The target was a DUF3168 domain-containing protein, possibly a single domain of it, and the binder was a nanobody (VHH). The site comprised a helical face with both acidic and hydrophobic side chains, the N-terminal segment, and nearby strands and loops.

Target sequence: MSAIVYPRMEVLQSLYELTADITPNRFITTRPNAVGEQMEEFLLIRISQSMDEWGNVCQFSTGQIAVFARDVQGGLENTLMLERMQSAVMGIFGKERVINTPIYTAWEPRLLPGGSDSAGFHSLIIQFRLQIK

Starting nanobody: QVQLQESGGGLVQSGGSLRLSCAASRNIFSLGLIGWYRQAPGNQRELVASIFNSGATLYVDSVKGRFTISRDIAENTVYLQMNSLNPEDTAVYYCKGLRVINDIVYEYWGKGTQVTVSS

Structure prediction before any mutation:
């Protein structure tokens, strides 16, 4: 029996595997509802598609790995945790700053500011270019 | 519930070969991605190789050219052919499945099988 293959899901699965050593708290596409007050950090993996002004899906994609850390006292950003997590995420791209697999190529990772949220976390975003093969 | 059972581990001399098997209790396509991990004493568990429903494979650099992941869909089994083994490959090898339902990731792990490579 043949399985239905979803290439974008396979890219998400690959990135999920590649980030395994960074944190066990890894999510794809949809941020989870809070699962308890004990979660101090997590990451979220997303693949974006762009549309041109005609509504057509662009040929290349953008990927994002957002790292989140629970605020410290006073609602302040946990800069140490965010720096550790973003550095680890940048590391999956290796010295050549590219992930090249039979499924996709991801390159040009860039650190972007994130923000605060209503659940008491601040974030940083690692955005990269993505070509699904 | 998915159950994964590894087999094929053992003692082998440097330069030798082993083939590991990971038998799944249900259709391996329902797992989406199946991978092999290994853990040497005192180290963290690390990815070795993965195979996706599409048939695409991924390998870490330390095993490229020496290890081959493959599958037999009819037998619900994934294999890891390990050639040119060296003592640094000594570890417990674990089979892992990933299942994604409504964007929730579920991980399933086998019990592990010991691989020991003597010099």
């Amino acid at each position: 029996m043949s399985a239905i293959v979803y290439p974008r899901m396979e890219v998400l699965q690959s990135l999920y595997e590649l980030t395994a050593d960074i944190t066990p708290n890894r999510f794809i596409t949809t941020r989870p509802n809070a699962v308890g007050e004990q979660m101090e950090e997590f990451l979220l993996i997303r693949i974006s598609q762009s549309m041109d002004e005609w509504g057509n899906v662009c040929q290349f994609s953008t990927g994002q790995i957002a790292v989140f850390a629970r605020d410290v006292q006073g609602g302040l950003e946990n800069t140490l945790m965010l720096e550790r997590m973003q550095s680890a995420v940048m590391g999956i791209f290796g010295k050549e700053r590219v992930i090249n697999t039979p499924i996709y190529t991801a390159w040009e990772p860039r650190l972007l500011p994130g923000g605060s949220d209503s659940a008491g976390f601040h974030s940083l975003i690692i955005q990269f270019r993505l070509q699904i093969k | 519930q998915v159950q994964l059972q590894e087999s094929g581990g053992g003692l082998v001399q440097s330069g030798g070969s082993l083939r590991l098997s990971c038998a799944a209790s249900r259709n391996i396509f329902s797992l989406g991605l199946i991978g092999w991990y290994r853990q040497a004493p005192g180290n963290q568990r690390e990815l070795v190789a993965s195979i996706f429903n599409s048939g695409a494979t991924l390998y870490v650099d330390s095993v490229k050219g020496r290890f081959t992941i493959s599958r037999d869909i009819a037998e619900n089994t994934v294999y890891l052919q390990m050639n040119s083994l060296n003592p640094e490959d000594t570890a417990v090898y674990y089979c892992k499945g990933l299942r994604v339902i409504n964007d929730i990731v579920y991980e399933y792990w086998g019990k592990g099988t010991q691989v020991t490579v003597s010099s």

All structures and binding outcomes here were computed predictions, with nothing measured at the bench. Numbering is sequential along each chain, not by an antibody scheme, and residues belong to the nanobody unless marked as the target's.

In the starting model, CDR1 touched target A3, Q13 and E17, while CDR2 lay around target E10 and I103. CDR3 covered target M9, Y16 and I28 and formed salt bridges to target E17 and R26. Framework Y37 also hydrogen-bonded to target E17. A script made each variant from the best design so far, the incumbent.

## Variant 1: L98K

L98 in CDR3 rested against target Y16 and E17. With lysine there, the nanobody was predicted to bind far worse, and the start remained the incumbent. The variant could not be placed reliably on the target. Although a glutamate lay nearby, a charged side chain was probably a poor substitute for leucine against the tyrosine ring.

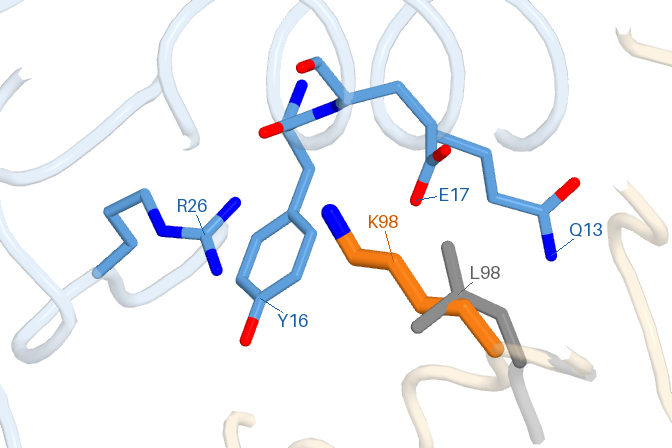
L98K is overlaid on the incumbent's pose near target Y16 and E17, with the old side chain gray, the new one orange and target residues blue. The close-ups each come from a single predicted structure, whose polar contacts are dashed; the text goes by what most predictions agree on, which may be fewer bonds.

## Variant 2: A56W+K96Y

A56 in CDR2 touched target I103, and K96 in CDR3 formed a salt bridge with target E17, close to the like-charged target R26. The pair ranked far lower and was dropped. No dependable binding geometry emerged. Crowding by tryptophan and loss of the charge pair were both plausible causes.

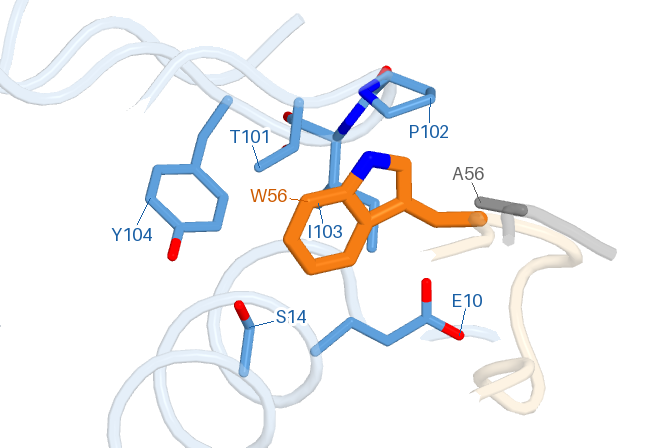
A56W is overlaid on the incumbent's pose beside target T101, P102 and I103.

## Variant 3: F52T+L98R

F52 in CDR2 lay across target E10, Q13, S14 and I103, while L98 met target Y16 and E17. The calculation strongly disfavored the combination, so the incumbent stood. The docking was uncertain, perhaps because two hydrophobic contacts had been exchanged for polar side chains at once.

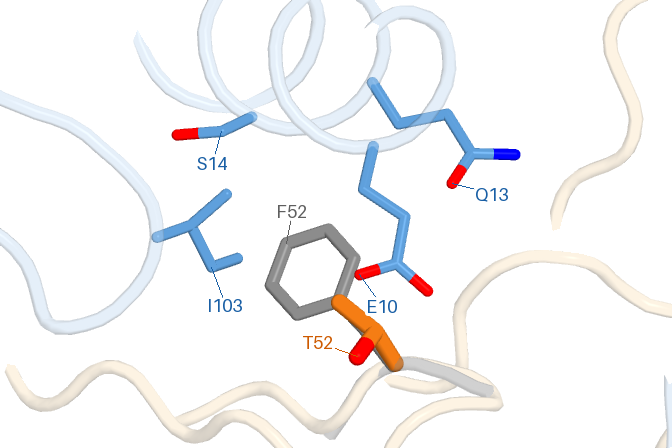
F52T is overlaid on the incumbent's pose among target E10, Q13, S14 and I103.

## Variant 4: L33T+T57S

L33 in CDR1 leaned on target Q13 and E17, whereas T57 in CDR2 only grazed target P102. This variant outperformed the start in silico and became the incumbent. T33 hydrogen-bonded to target Q13. In the framework, Y37 gained contact with target A20 and L47 with target E17, although E46 neared the like-charged target D21. A smaller residue at 33 may have let the helix settle closer, but neither change was tested alone.

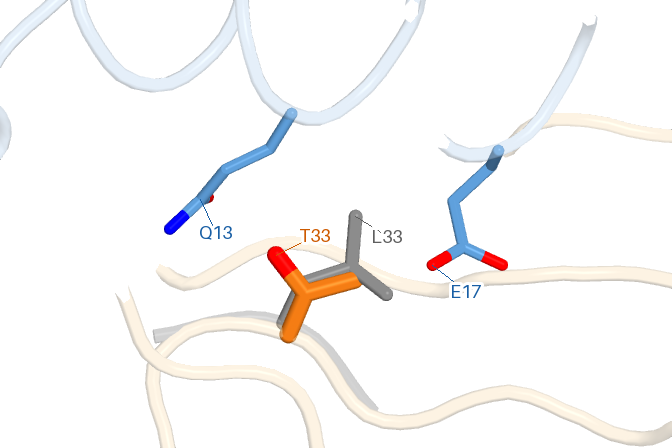
L33T is shown with target Q13 and E17.

## Variant 5: T33I

T33 held a hydrogen bond to target Q13. Replacing it with isoleucine brought a predicted loss, and threonine stayed. I33 contacted target E10, Q13 and S14, with a backbone hydrogen bond to that glutamine, but Y37 lost its packing against target E17 and A20. The larger branched side chain may have eased the framework away from the helix.

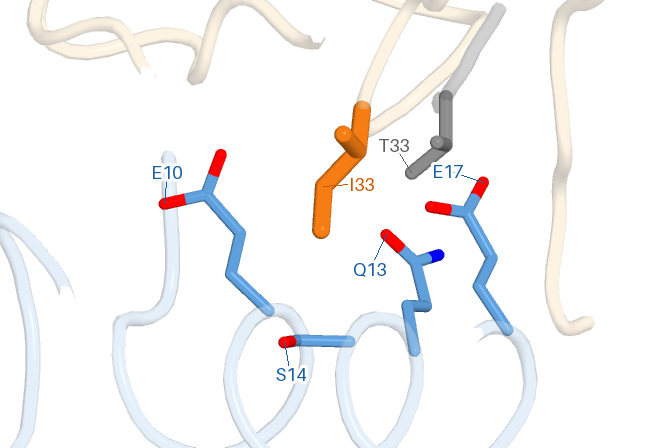
T33I is shown among target E10, Q13, S14 and E17.

## Variant 6: F29S+D103G

F29 in CDR1 touched target A3, and D103 in CDR3 sat against target T29 and T30, hydrogen-bonding to the latter. The variant ranked about level and was not adopted. S29 had no lasting contact, G103 merely brushed target I28, and T33 lost its hydrogen bond. New bonds from S50 to target E17 and from the N53 backbone to target E10 may have compensated.

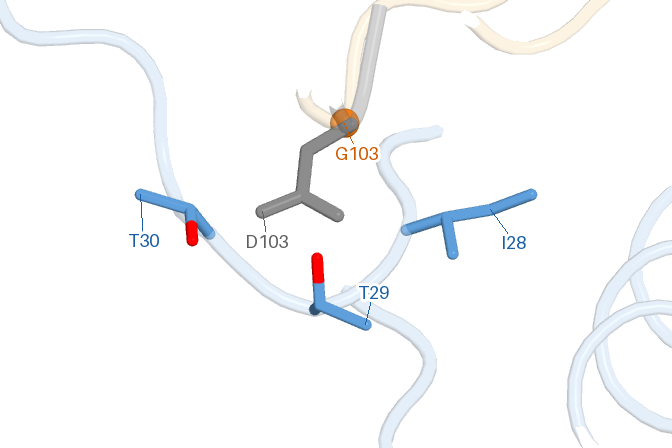
D103G is shown beside target I28, T29 and T30.

## Variant 7: F52W+D103N

F52 covered target E10, Q13 and S14, and D103 contacted target T29 and T30. A large predicted loss followed, and both changes were discarded. There was no trustworthy pose to inspect. Since position 103 had tolerated glycine in another pairing, an oversized ring at 52 was a reasonable suspicion, though unproven.

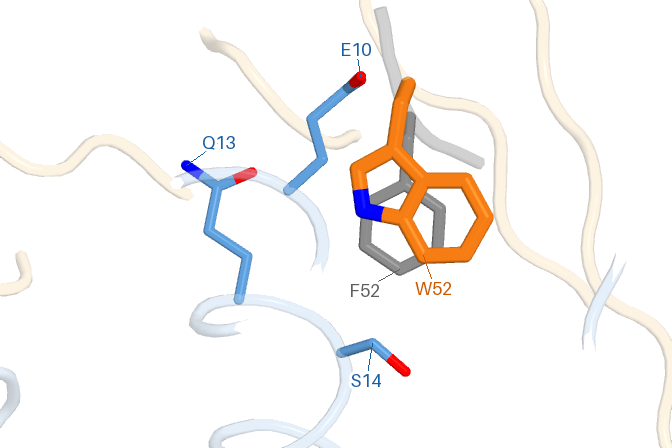
F52W is shown with target E10, Q13 and S14.

## Variant 8: N53L+S54G

In CDR2, N53 skimmed target A3, I4, V5 and E10. S54 touched target V5 and hydrogen-bonded to target E10 through both backbone and side chain. The pair underperformed badly in silico, leaving the incumbent in place. L53 reached target A3, and both backbones bonded to target E10, but serine's side-chain contacts were gone. That loss, or a loop loosened by glycine, could have contributed.

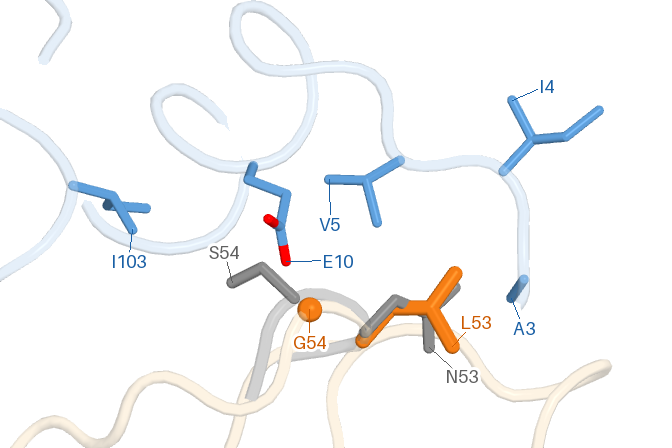
N53L+S54G is shown near target A3, V5 and E10.

## Variant 9: T33H+L58P

T33 bonded to target Q13, and L58 in CDR2 rested on target L18. Predicted binding was essentially unchanged, so the incumbent was kept. H33 lay against target Q13 and E17, while P58 scarcely reached target P102. Y37 lost packing, possibly offset by a bond from the N53 backbone to target E10 and by the separation of E46 from target D21.

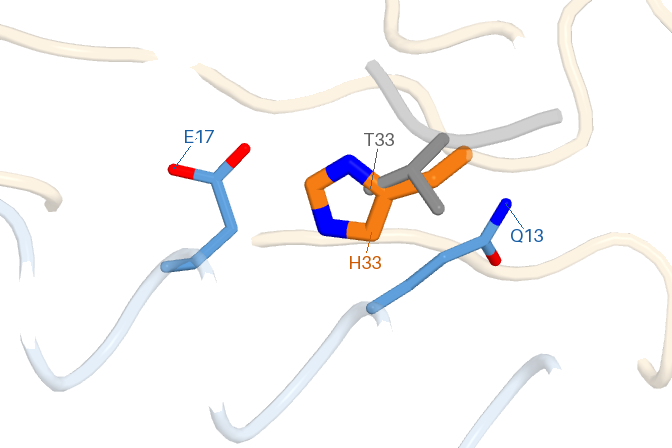
T33H is shown beside target Q13 and E17.

## Variant 10: D103R

D103 lay against target T29 and T30 and hydrogen-bonded to the second. Reversing its charge was disfavored by the calculation, and aspartate was retained. R103 still touched target T29 and bonded to target T30, losing only some packing, so the contacts did little to explain the result.

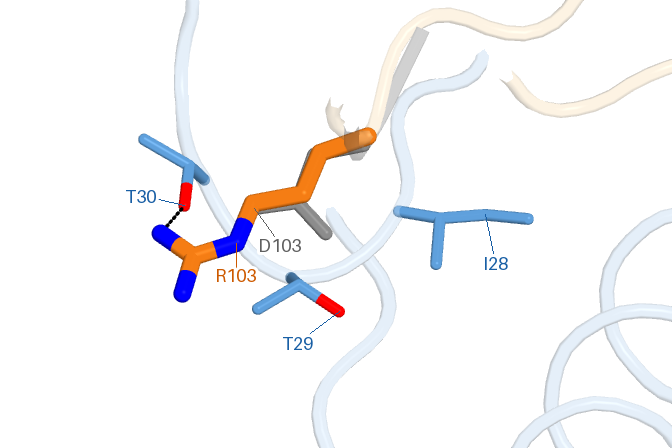
D103R is shown with target I28, T29 and T30.

## Variant 11: G35F

G35 in CDR1 had no persistent contact with the target. The phenylalanine variant was predicted to bind better and became the incumbent. The ring settled against target E17, and the pose shifted. F29 formed a backbone-to-backbone hydrogen bond with target V5, and the backbones of L31 and T33 bonded to target Q13 and E10, respectively. T33 gave up its side-chain bond to target Q13, and Y37 its packing on target E17 and A20. Filling the space above glycine apparently reseated CDR1 along the target.

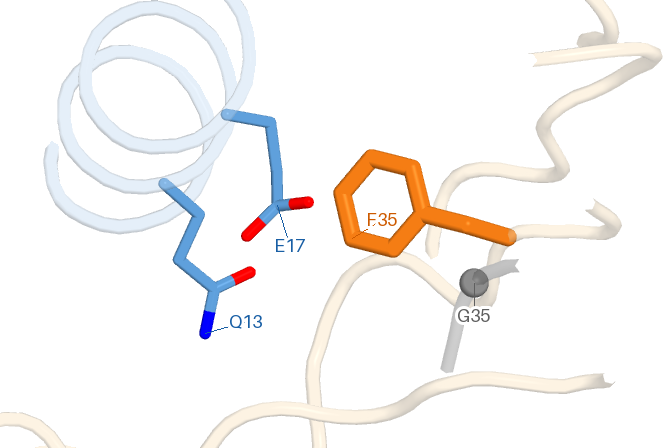
G35F is shown beside target Q13 and E17.

## Variant 12: F29I+L98F

F29 now paired with the backbone of target V5, and L98 nestled against target Q13, Y16 and E17. The double change ranked lower and was set aside. F98 kept target Q13 and Y16, but I29 lost contact, and hydrogen bonds from L31, T33 and N53 disappeared. Either change might have disturbed the new seating of the loops.

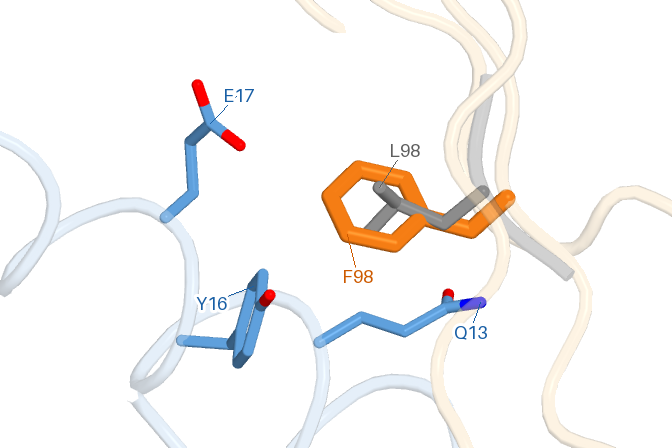
L98F is shown with target Q13, Y16 and E17.

## Variant 13: F29S+T33L

F29 engaged target V5 through its backbone, while T33 hydrogen-bonded to target E10 and Q13. The result was a predicted gain, and both changes entered the incumbent. S29 preserved the backbone bond, and N27 gained a hydrogen bond to target S2. L33 packed against target E10 and S14, keeping a backbone bond to target Q13.

Leucine had thus returned to position 33 with different neighbors, which suggested that a residue's value depended on the pose. F29S could equally have supplied the gain.

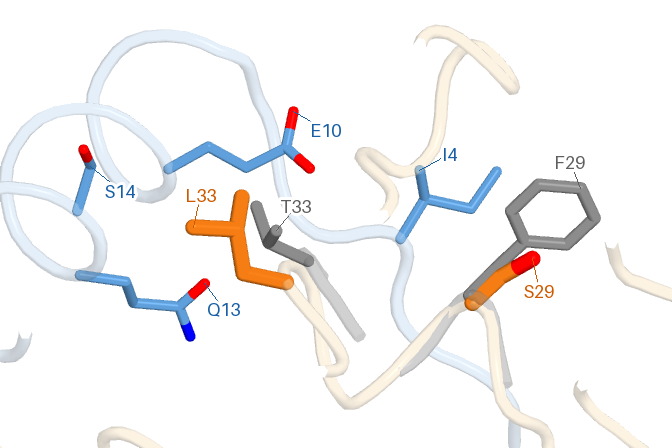
F29S+T33L is shown among target I4, E10, Q13 and S14.

## Variant 14: G32Q+N53H

G32 in CDR1 lightly touched target V5, E10 and Q13, and N53 hydrogen-bonded to target V5 and E10. This variant ranked far below the incumbent and was dropped. Both new side chains met target Y6, but the bonds from N27, S29 and L31 vanished, as did that from position 53 to target V5. Added bulk probably pried the loops from the target's N-terminal segment.

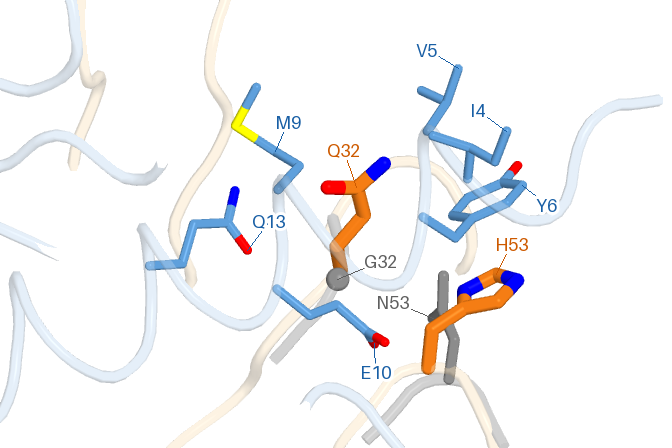
G32Q+N53H is shown near target V5, Y6, E10 and Q13.

## Variant 15: V105D

V105 in CDR3 sat against target Y16 and I28. Aspartate was heavily disfavored by the calculation, so valine stayed. The model found no convincing placement. Burying a carboxylate on this hydrophobic patch would likely have stripped away its water with little in return.

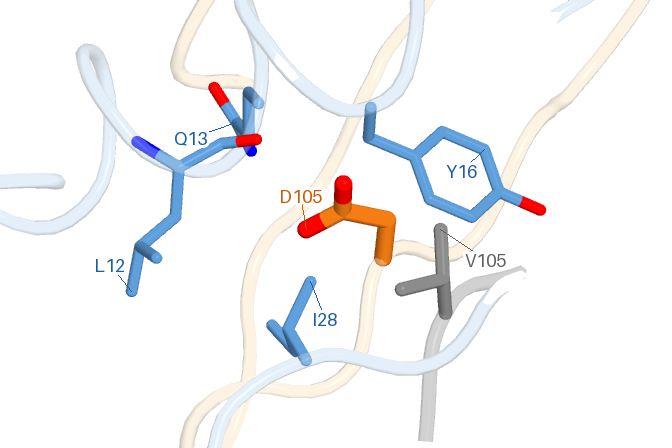
V105D is overlaid on the incumbent's pose near target L12, Y16 and I28.

## Variant 16: S54Y

By this stage, S54 made only glancing contact with target I103. The tyrosine variant was predicted to bind much worse and was not kept. Y54 hardly reached target V5 and E10, while N27, S29 and L31 lost their hydrogen bonds. Even a position with little contact could apparently lack room for a large ring.

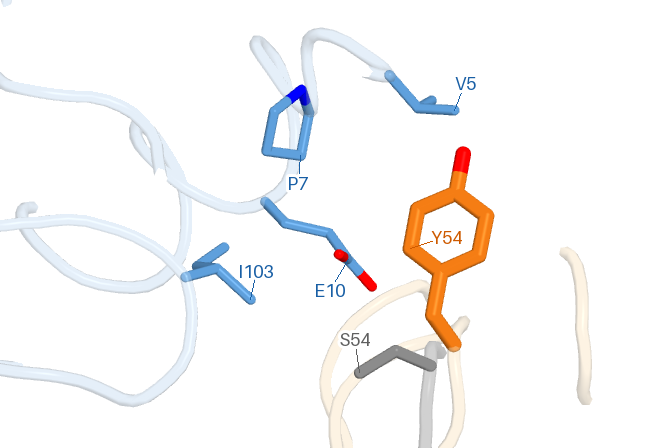
S54Y is shown with target V5, P7, E10 and I103.

## Variant 17: L33W+R99E

L33 fitted against target E10 and S14, whereas R99 in CDR3 had no stable partner on the target. The pair sharply underperformed in silico, and the incumbent held. Its binding geometry was unresolved. Tryptophan may have been too large for the helix face, though an indirect effect of the charge reversal could not be excluded.

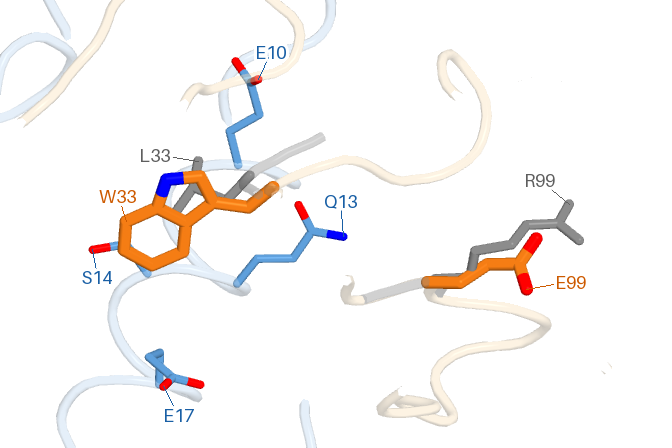
L33W+R99E is shown with target E10, Q13, S14 and E17.

## Variant 18: G32M+V100F

G32 grazed target V5, E10 and Q13, and V100 in CDR3 contacted target M9 and I28. Together the changes produced a large predicted loss and were rejected. F100 additionally reached target L12, Q13 and Y16, but M32 found no steady partner, and hydrogen bonds from N27, S29 and N53 to the target's N-terminal segment were lost. Broader packing seemingly could not make up for them.

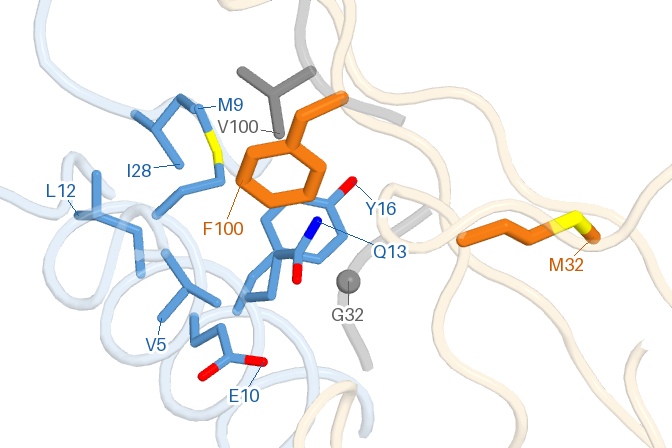
G32M+V100F is shown among target V5, M9, Q13, Y16 and I28.

## The resulting design

The best design was variant 13, which ranked far above the start and had a confidently predicted interface. It carried F29S+G35F+T57S, with position 33 back at leucine.

Final nanobody: QVQLQESGGGLVQSGGSLRLSCAASRNISSLGLIFWYRQAPGNQRELVASIFNSGASLYVDSVKGRFTISRDIAENTVYLQMNSLNPEDTAVYYCKGLRVINDIVYEYWGKGTQVTVSS

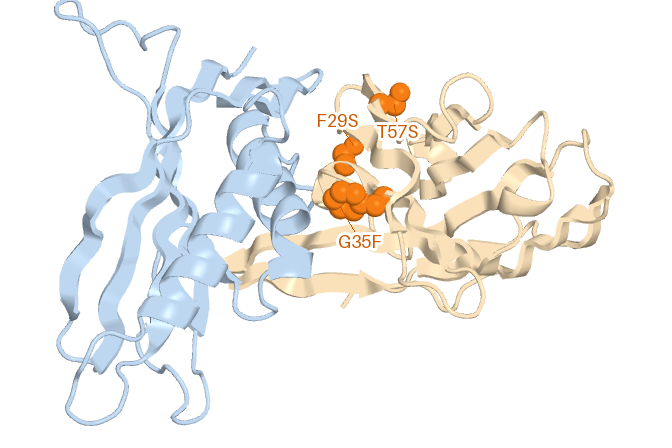
The whole complex is shown with the target pale blue, the nanobody pale orange and side chains that differ from the start as orange spheres.

## What the target asked of a binder

The predictions favored moderately sized aliphatic side chains in CDR3, with L98, V100 and V105 covering target M9, Y16 and I28. Polar partners bordered that patch: K96 and Y37 for target E17, E107 for target Y16 and R26, and the more forgiving D103 for target T30. Along the helix, phenylalanine at 35 was the only gain traced to a single change, while L33 and F52 supplied packing around target E10.

In the final pose, the calculation also favored designs that kept the hydrogen bonds from N27, S29 and N53 to target S2 and V5, and from L31 to target Q13. Small residues at 32 and 54 appeared to leave room for them.

The clearest things to avoid were charge at 98 or 105, a large ring at 54 and, less severely, arginine at 103. Paired changes argued more tentatively against tryptophan at 33, 52 or 56, added bulk at 32, and removal of the K96 salt bridge.